The binder covers a patch on a FeoA domain-containing protein from Vibrio where a helix lies next to a short loop and a strand. The patch offers methionine, leucine and phenylalanine side chains, accessible backbone groups and several charged residues. The binder is a 122-residue nanobody, and each chain is numbered sequentially as shown, without an antibody numbering scheme. All structures and binding outcomes here come from computational prediction, not from measurement.

Target sequence: MSTVQPGQHYTVDKYTKEMSLDFRHRLMAMGMIPGSTFQVIRKAPLGDPIEIEVKGFLLSLRKKELSLLNISPRKL

Starting nanobody: QVQLQESGGGLVQAGGSLRLSCAASGRIDSRYAMGWFRQAPGKEREFVAAVNLRNGYGYNADSVKGRFTISRDNAKNTVSLQMNSLKPEDTAVYYCAANRRVLTEDDKYTYWGQGTQVTVSS

The two are predicted to dock like this:
């Protein structure tokens, strides 16, 4: 799911095999790991980058970087 | 530039406890998370625990949930991992890591310590 909506919550389902080891470790250190949830805060005017919040961190990710994760909408 | 130094590893019997510490030198502030990874022989390095340096929120991998507790001391630039109820499966080299919360390709370095051995005998 590469199209995300500001304000919505998502669950990280898994990392893709294309993800670099360094990027995976950085996501893990920020709490963005399989099973965790995050909220999309905003998208820049051109739709890229995307700002999210996870475990109290505000992270900026490009669409390309976000596409390295399999995510699904969070059920309340 | 950030340098990390682990301490507190060693040999302990199953069911025992150890406390690991990681001291950071250089400029680390609220923009960082610090945490622990581990690697056993023949296995991939795996996430153990990390703490958000802005708000102190800590989180653990499922495999250590309820047994390990991460904490920080921002005044000393240290992070500690209290490891209780240790099992032989926890045997590994434990690495301290630090990275910034802003994740772009230009800022993708994770700083690593050299590792400290934890061995849990049965």
């Amino acid at each position: 799911m590469s199209t995300v909506q500001p304000g919505q919550h998502y669950t990280v389902d898994k990392y893709t095999k294309e993800m670099s080891l360094d990027f995976r470790h950085r996501l893990m250190a920020m709490g963005m790991i399989p099973g965790s949830t995050f909220q999309v805060i905003r998208k820049a005017p051109l739709g890229d980058p995307i700002e999210i919040e996870v475990k109290g961190f505000l992270l900026s990710l490009r669409k390309k970087e976000l596409s390295l994760l399999n995510i699904s909408p969070r059920k309340l | 530039q950030v340098q990390l130094q682990e301490s507190g590893g060693g040999l302990v019997q199953a069911g025992g406890s150890l406390r690991l510490s990681c001291a950071a030198s250089g400029r680390i502030d609220s923009r960082y998370a610090m945490g622990w990874f581990r690697q056993a022989p023949g296995k991939e390095r795996e996430f153990v625990a990390a703490v958000n340096l802005r708000n102190g929120y800590g989180y653990n991998a499922d495999s250590v949930k309820g047994r390990f507790t991460i904490s920080r001391d921002n005044a000393k630039n240290t992070v500690s991992l209290q490891m209780n109820s240790l099992k032989p499966e926890d045997t590994a080299v434990y690495y301290c890591a630090a990275n910034r919360r802003v994740l772009t390709e230009d800022d993708k370095y994770t700083y690593w310590g050299q590792g400290t051995q934890v061995t849990v005998s049965s």

At the start, framework residues F37, R45, F47 and W112 rest on the target helix around H25 and M28. CDR2 faces target K55 and F57, while CDR3 reaches from target R26 to the strand at L58 and L59. Substitutions always refer to the binder, and each variant is compared with the working design, meaning the best one so far.

Introduce N52D + Y59R + N99F + E105L and what you get is a large improvement in predicted binding. D52 stays against target F57 but moves its hydrogen bond from the backbone of target K55 to that of L58. R59 bonds to the backbone of target M28 and A29, where carbonyls near a helix end should suit arginine, and lies along G31, K55 and F57. F99 trades a hydrogen bond to target R26 for packing against R26 and A29. L105 gives up a salt bridge to target R62 and gains nonpolar contact with F23. No single substitution can take the credit, and all four enter the working design.

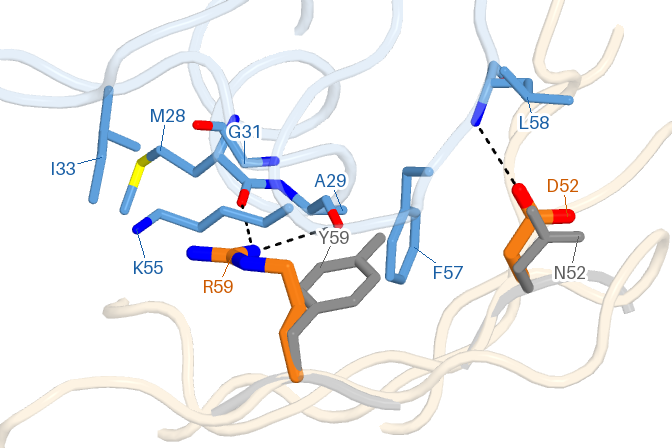
Y59R and N52D near target M28, A29, F57 and L58, with the old binder laid onto the new pose, old side chains in gray, new ones in orange and target residues in blue. In every panel, a dashed line is a polar contact in that particular model; the discussion ignores those that don't recur across predictions.

The model suggests that T104Q leaves affinity for the target lower than before. The backbone hydrogen bond to target R26 survives, and the longer side chain reaches target E65. However, binder R54 loses its salt bridge to target E51, and binder D106 loses a backbone bond to target R26. The new contact may come at the cost of shifting the loops. T104 stays.

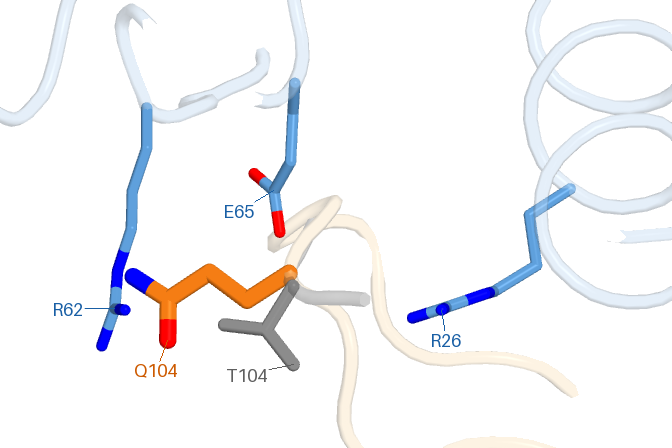
T104Q beside target R26, R62 and E65.

Computationally, the binder carrying D52Q + L103A binds far less favorably than the working design. Q52 keeps the contacts aspartate made. L103 lay against target F23, M30 and L59, bridging helix and strand, whereas alanine touches target L61 and retains a backbone bond to S60. Losing that nonpolar bridge is the likelier cause, although the pair does not isolate it. Neither substitution is kept.

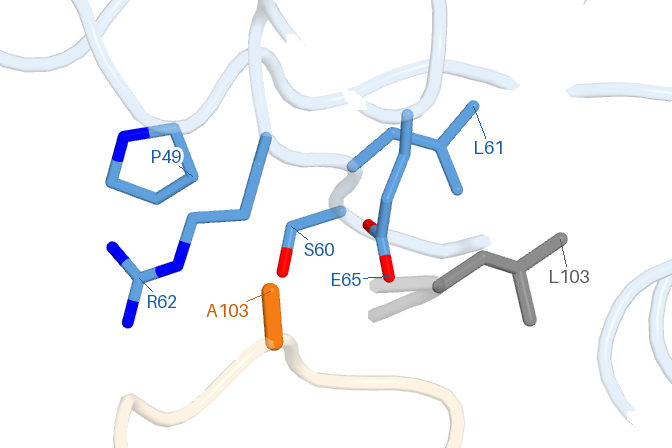
L103A near target S60, L61 and R62, with the old binder laid onto the new pose.

Here is the takeaway for A33V: predicted binding improves. This CDR1 position touches target M30 and F57 both before and after, so the branched valine probably fills the same hydrophobic space more fully. Elsewhere, binder D107 gains a salt bridge to target R26, while binder R54 loses its own to target E51. V33 joins the working design.

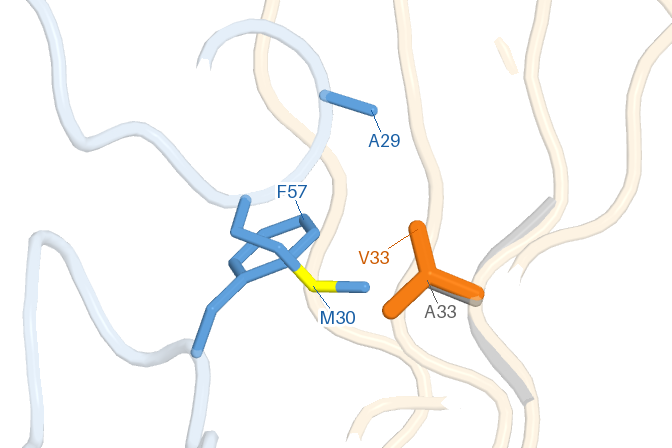
A33V beside target A29, M30 and F57.

When you put Y57S + R101T into the binder, modelled affinity for the target rises. S57 keeps the tyrosine's contact with target G56 and F57 and adds a hydrogen bond to the G56 backbone. T101 gives up the arginine's contacts with target L58 and settles against M30, preserving the backbone pairing with target S60. Binder L103 also regains target L59. Smaller hydroxyl-bearing side chains may fit this surface more closely, and both are carried forward.

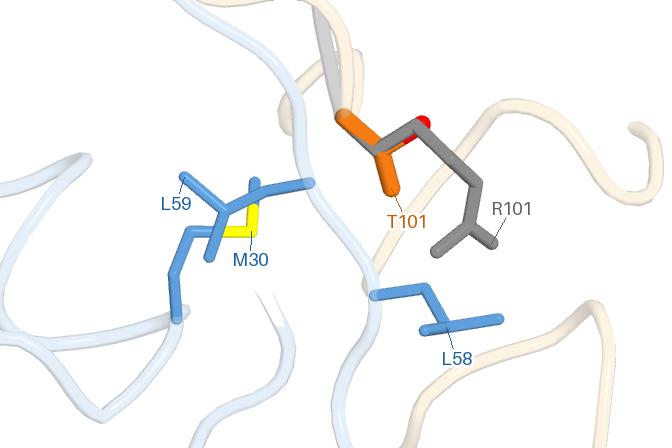
R101T beside target M30, L58 and L59.

With D52S + R54V + R100F + L103F, the binder is predicted to rank alongside the working design. S52 still touches target F57, but neither it nor V54 holds target L58. F100 bonds through its backbone to target R26. F103 leaves the leucine's site for target P49 and R62 while keeping a bond to S60. Gains and losses may cancel, and the set is not adopted.

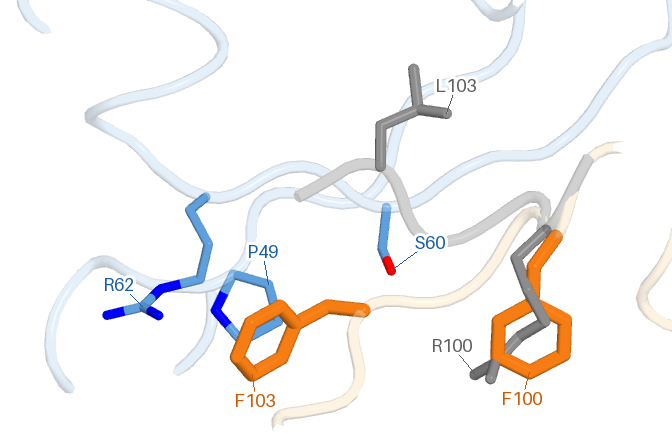
L103F and R100F with target P49, S60 and R62, the old binder laid onto the new pose.

Introduce V51Y + L103S and what you get is no real shift in computed binding. V51 only grazed target F57, and tyrosine finds no lasting contact. S103 gives up the leucine's hydrophobic packing but forms hydrogen bonds to target R26, E65 and the S60 backbone. Polar bonds appear able to stand in for packing at this position. The working design is unchanged.

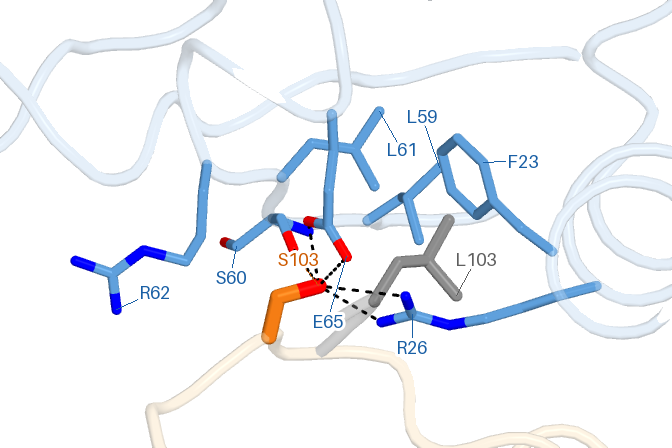
L103S among target F23, R26, S60 and E65.

The model suggests that L103G leaves affinity far lower than before. Glycine retains a backbone bond to target S60 but loses F23, M30 and L59, and it cannot supply the side-chain bonds that serine made. It may also make CDR3 more flexible. As a lone substitution, it shows that the prediction depends on the side chain here, and L103 stays.

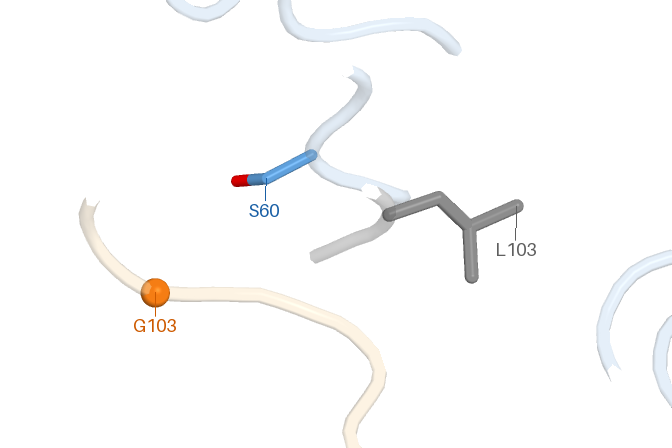
L103G beside target S60, with the old binder laid onto the new pose.

Computationally, the binder carrying T104S binds comparably to the working design. Either residue bonds to target R26 through its backbone, so the threonine methyl seems dispensable. Nearby, binder D106 gains salt bridges to target R62 and K64 as binder D107 lets go of target R26. The substitution is not kept.

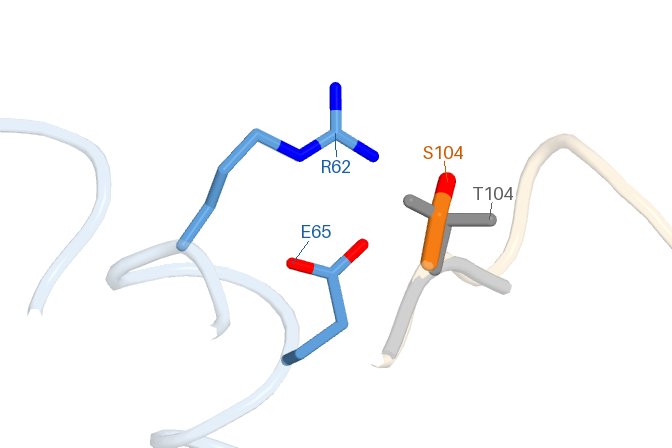
T104S near target R62 and E65.

For T104S + Y109D, the takeaway is that predicted binding holds steady. S104 again preserves the backbone bond to target R26, and binder position 109 has no stable contact as either tyrosine or aspartate. Neither side chain seems to carry much of the interface, and the working design remains as it is.

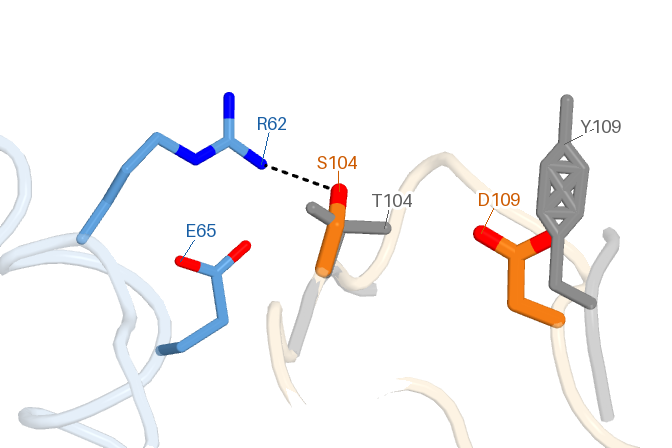
T104S and Y109D, with target R62 and E65.

When you put D52G + F99I into the binder, expected affinity falls sharply. G52 loses the hydrogen bond to target L58 and only brushes F57, and binder S57 comes away from target G56. I99 still meets target R26 but no longer covers A29 as the flat ring did. Both CDR2 and CDR3 lose contacts, so either substitution could be responsible. Both are dropped.

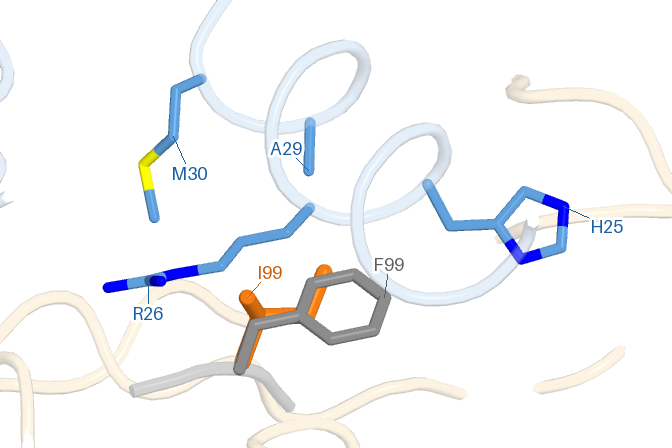
F99I beside target H25, R26, A29 and M30.

With S57I + L105R, the binder likely ranks level with the working design in the prediction. I57 touches target G56 without the serine's hydrogen bond, and R105 loses the leucine's hold on target F23 and E65. Binder F37 and R100 pick up contacts on the target helix, but the contacts do not fully explain why the losses are tolerated. The pair is not adopted.

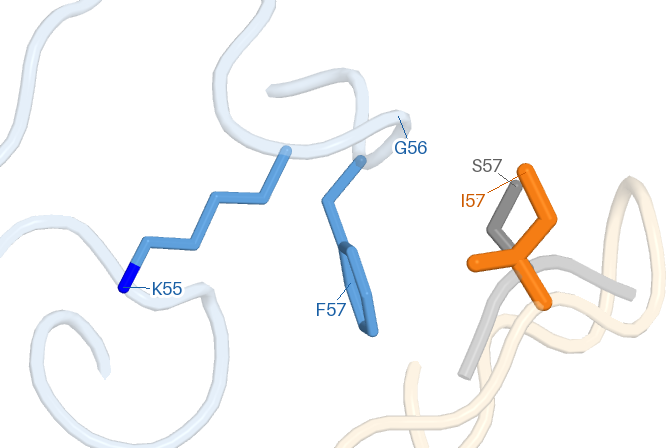
S57I beside target K55, G56 and F57.

Introduce D52I + V102L and what you get is a large decline in predicted binding. I52 lies against target M30 and F57, but its side chain cannot bond to the L58 backbone. L102 reaches target P49 and S60, where valine hardly made contact. Meanwhile, binder V33 and A50 lose target F57, and binder F37 loses target A29. The added hydrophobic contact may displace a better existing fit, and the variant is set aside.

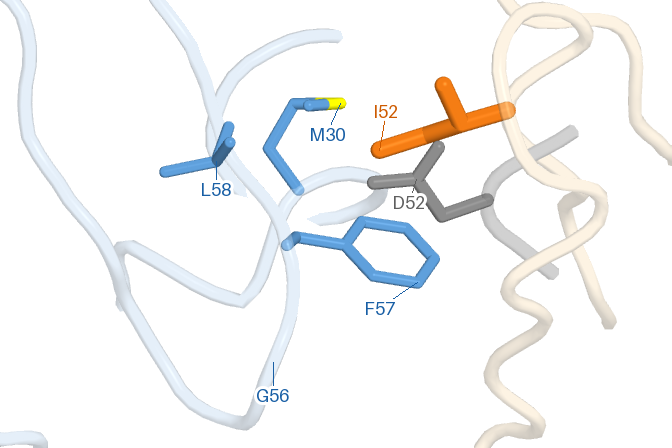
D52I among target M30, G56, F57 and L58.

The model suggests that F99I + D107T leaves affinity much lower than before. I99 keeps target R26 and exchanges A29 for M30, while T107 loses the aspartate's salt bridge and packing with target R26. CDR2 also loses hydrogen bonds to target G56 and L58. Both variants containing F99I fare badly, which points to a preference for the ring, though neither tests it alone. F99 and D107 stay.

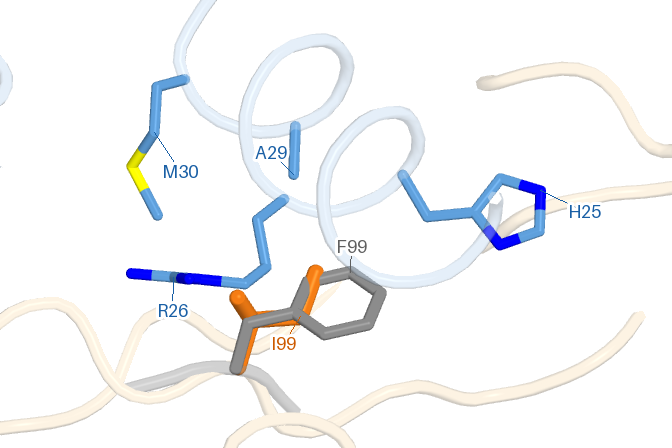
F99I against target H25, R26, A29 and M30.

Computationally, the binder carrying V33W + L103M compares very unfavorably with the working design. It cannot be placed reliably on the target, so there are no new contacts to interpret. Tryptophan may be too large for the valine's space beside target M30 and F57, but methionine could also disturb the leucine's fit against target F23, M30 and L59. Neither is kept.

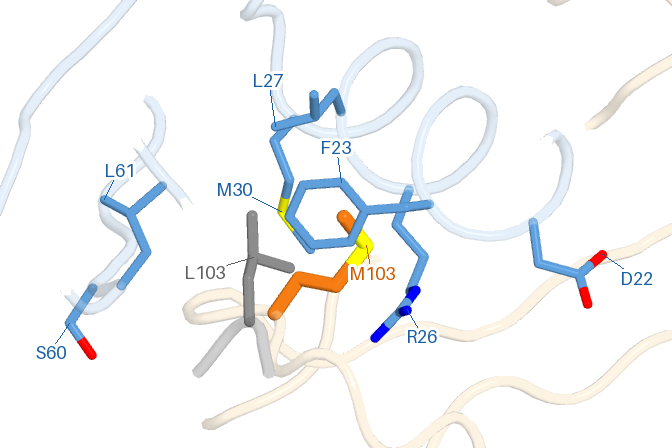
L103M near target F23, R26, M30 and S60, with the variant laid onto the earlier design's pose.

The takeaway for V51I + F99D is that modelled binding deteriorates greatly. Here too, the prediction settles on no trustworthy arrangement. V51I is a conservative change at a position that hardly meets the target, whereas F99D puts a small charged group where a ring covered target R26 and A29. That makes F99D the stronger suspect, by inference only. The pair is dropped.

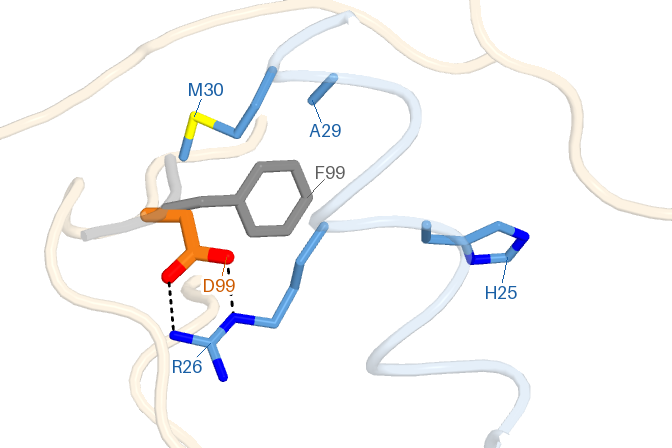
F99D with target H25, R26, A29 and M30.

When you put Y109D into the binder by itself, predicted affinity holds. Neither residue makes lasting contact with the target, in agreement with the earlier pairing. Binder D107 loses its salt bridge to target R26 without evident cost, which suggests that this bridge is not essential. Y109 stays.

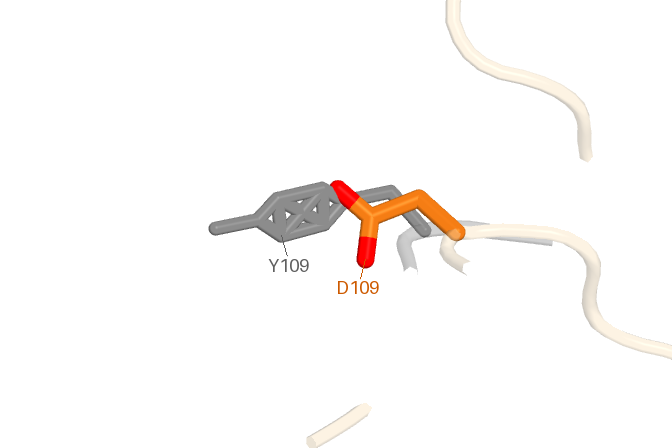
Y109D, with no target residue close enough to be drawn.

With V51L + R100Q + T101L + D107P, the binder is expected to rank far below the working design. L51 makes no stable contact, and Q100 adds a backbone bond to target R26. L101 spreads over target M30, F57 and L59 but loses the backbone pairing with S60. P107 gives up target R26 and restricts the loop's shape. A distorted CDR3 is a plausible cause, though the four effects cannot be separated. None is carried forward.

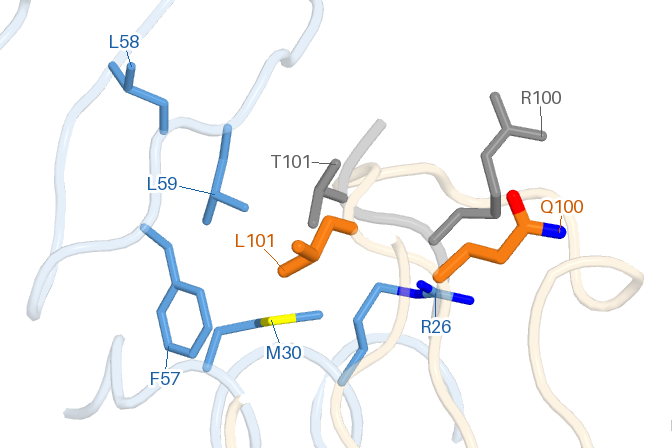
T101L and R100Q near target R26, M30, F57 and L59.

The best design overall is the one reached with Y57S + R101T. Relative to the start it carries A33V + N52D + Y57S + Y59R + N99F + R101T + E105L, and it is predicted to bind far better, with a confidently modelled interface.

Final nanobody: QVQLQESGGGLVQAGGSLRLSCAASGRIDSRYVMGWFRQAPGKEREFVAAVDLRNGSGRNADSVKGRFTISRDNAKNTVSLQMNSLKPEDTAVYYCAAFRTVLTLDDKYTYWGQGTQVTVSS

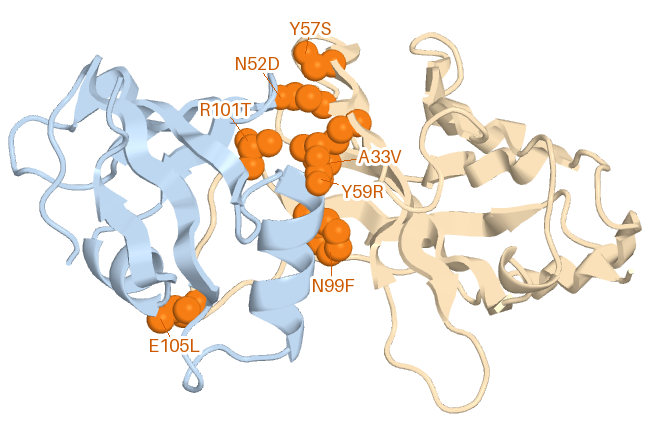
The whole final complex, with the target in pale blue, the binder in pale orange and the side chains that differ from the start as orange spheres.

The predictions favor a binder that fits closely around target M30 and F57 and forms hydrogen bonds to the backbone nearby. Binder position 33 prefers valine to alanine, and phenylalanine at 99 covers target R26 and A29, next to the framework aromatics on the helix. In CDR2, the favored set is D52, S57 and R59, polar side chains that reach the backbone of target L58, G56, and M28 and A29, respectively. In CDR3, T101 and L103 pair with the backbone of target S60. Position 103 appears to need a side chain that engages the target: leucine does so by packing, and serine and phenylalanine are tolerated in combinations where they find other partners. Binder position 109 accepts aspartate and 104 accepts serine, while 57 and 105 also show some latitude.

The clearest things to avoid are glycine at 103 and glutamine at 104, each unfavorable alone. With less certainty, because they come in combinations, the predictions also disfavor replacing F99, tryptophan at 33, alanine at 103, glutamine, glycine or isoleucine at 52, and extra hydrophobic bulk that costs a hydrogen bond to the target's backbone.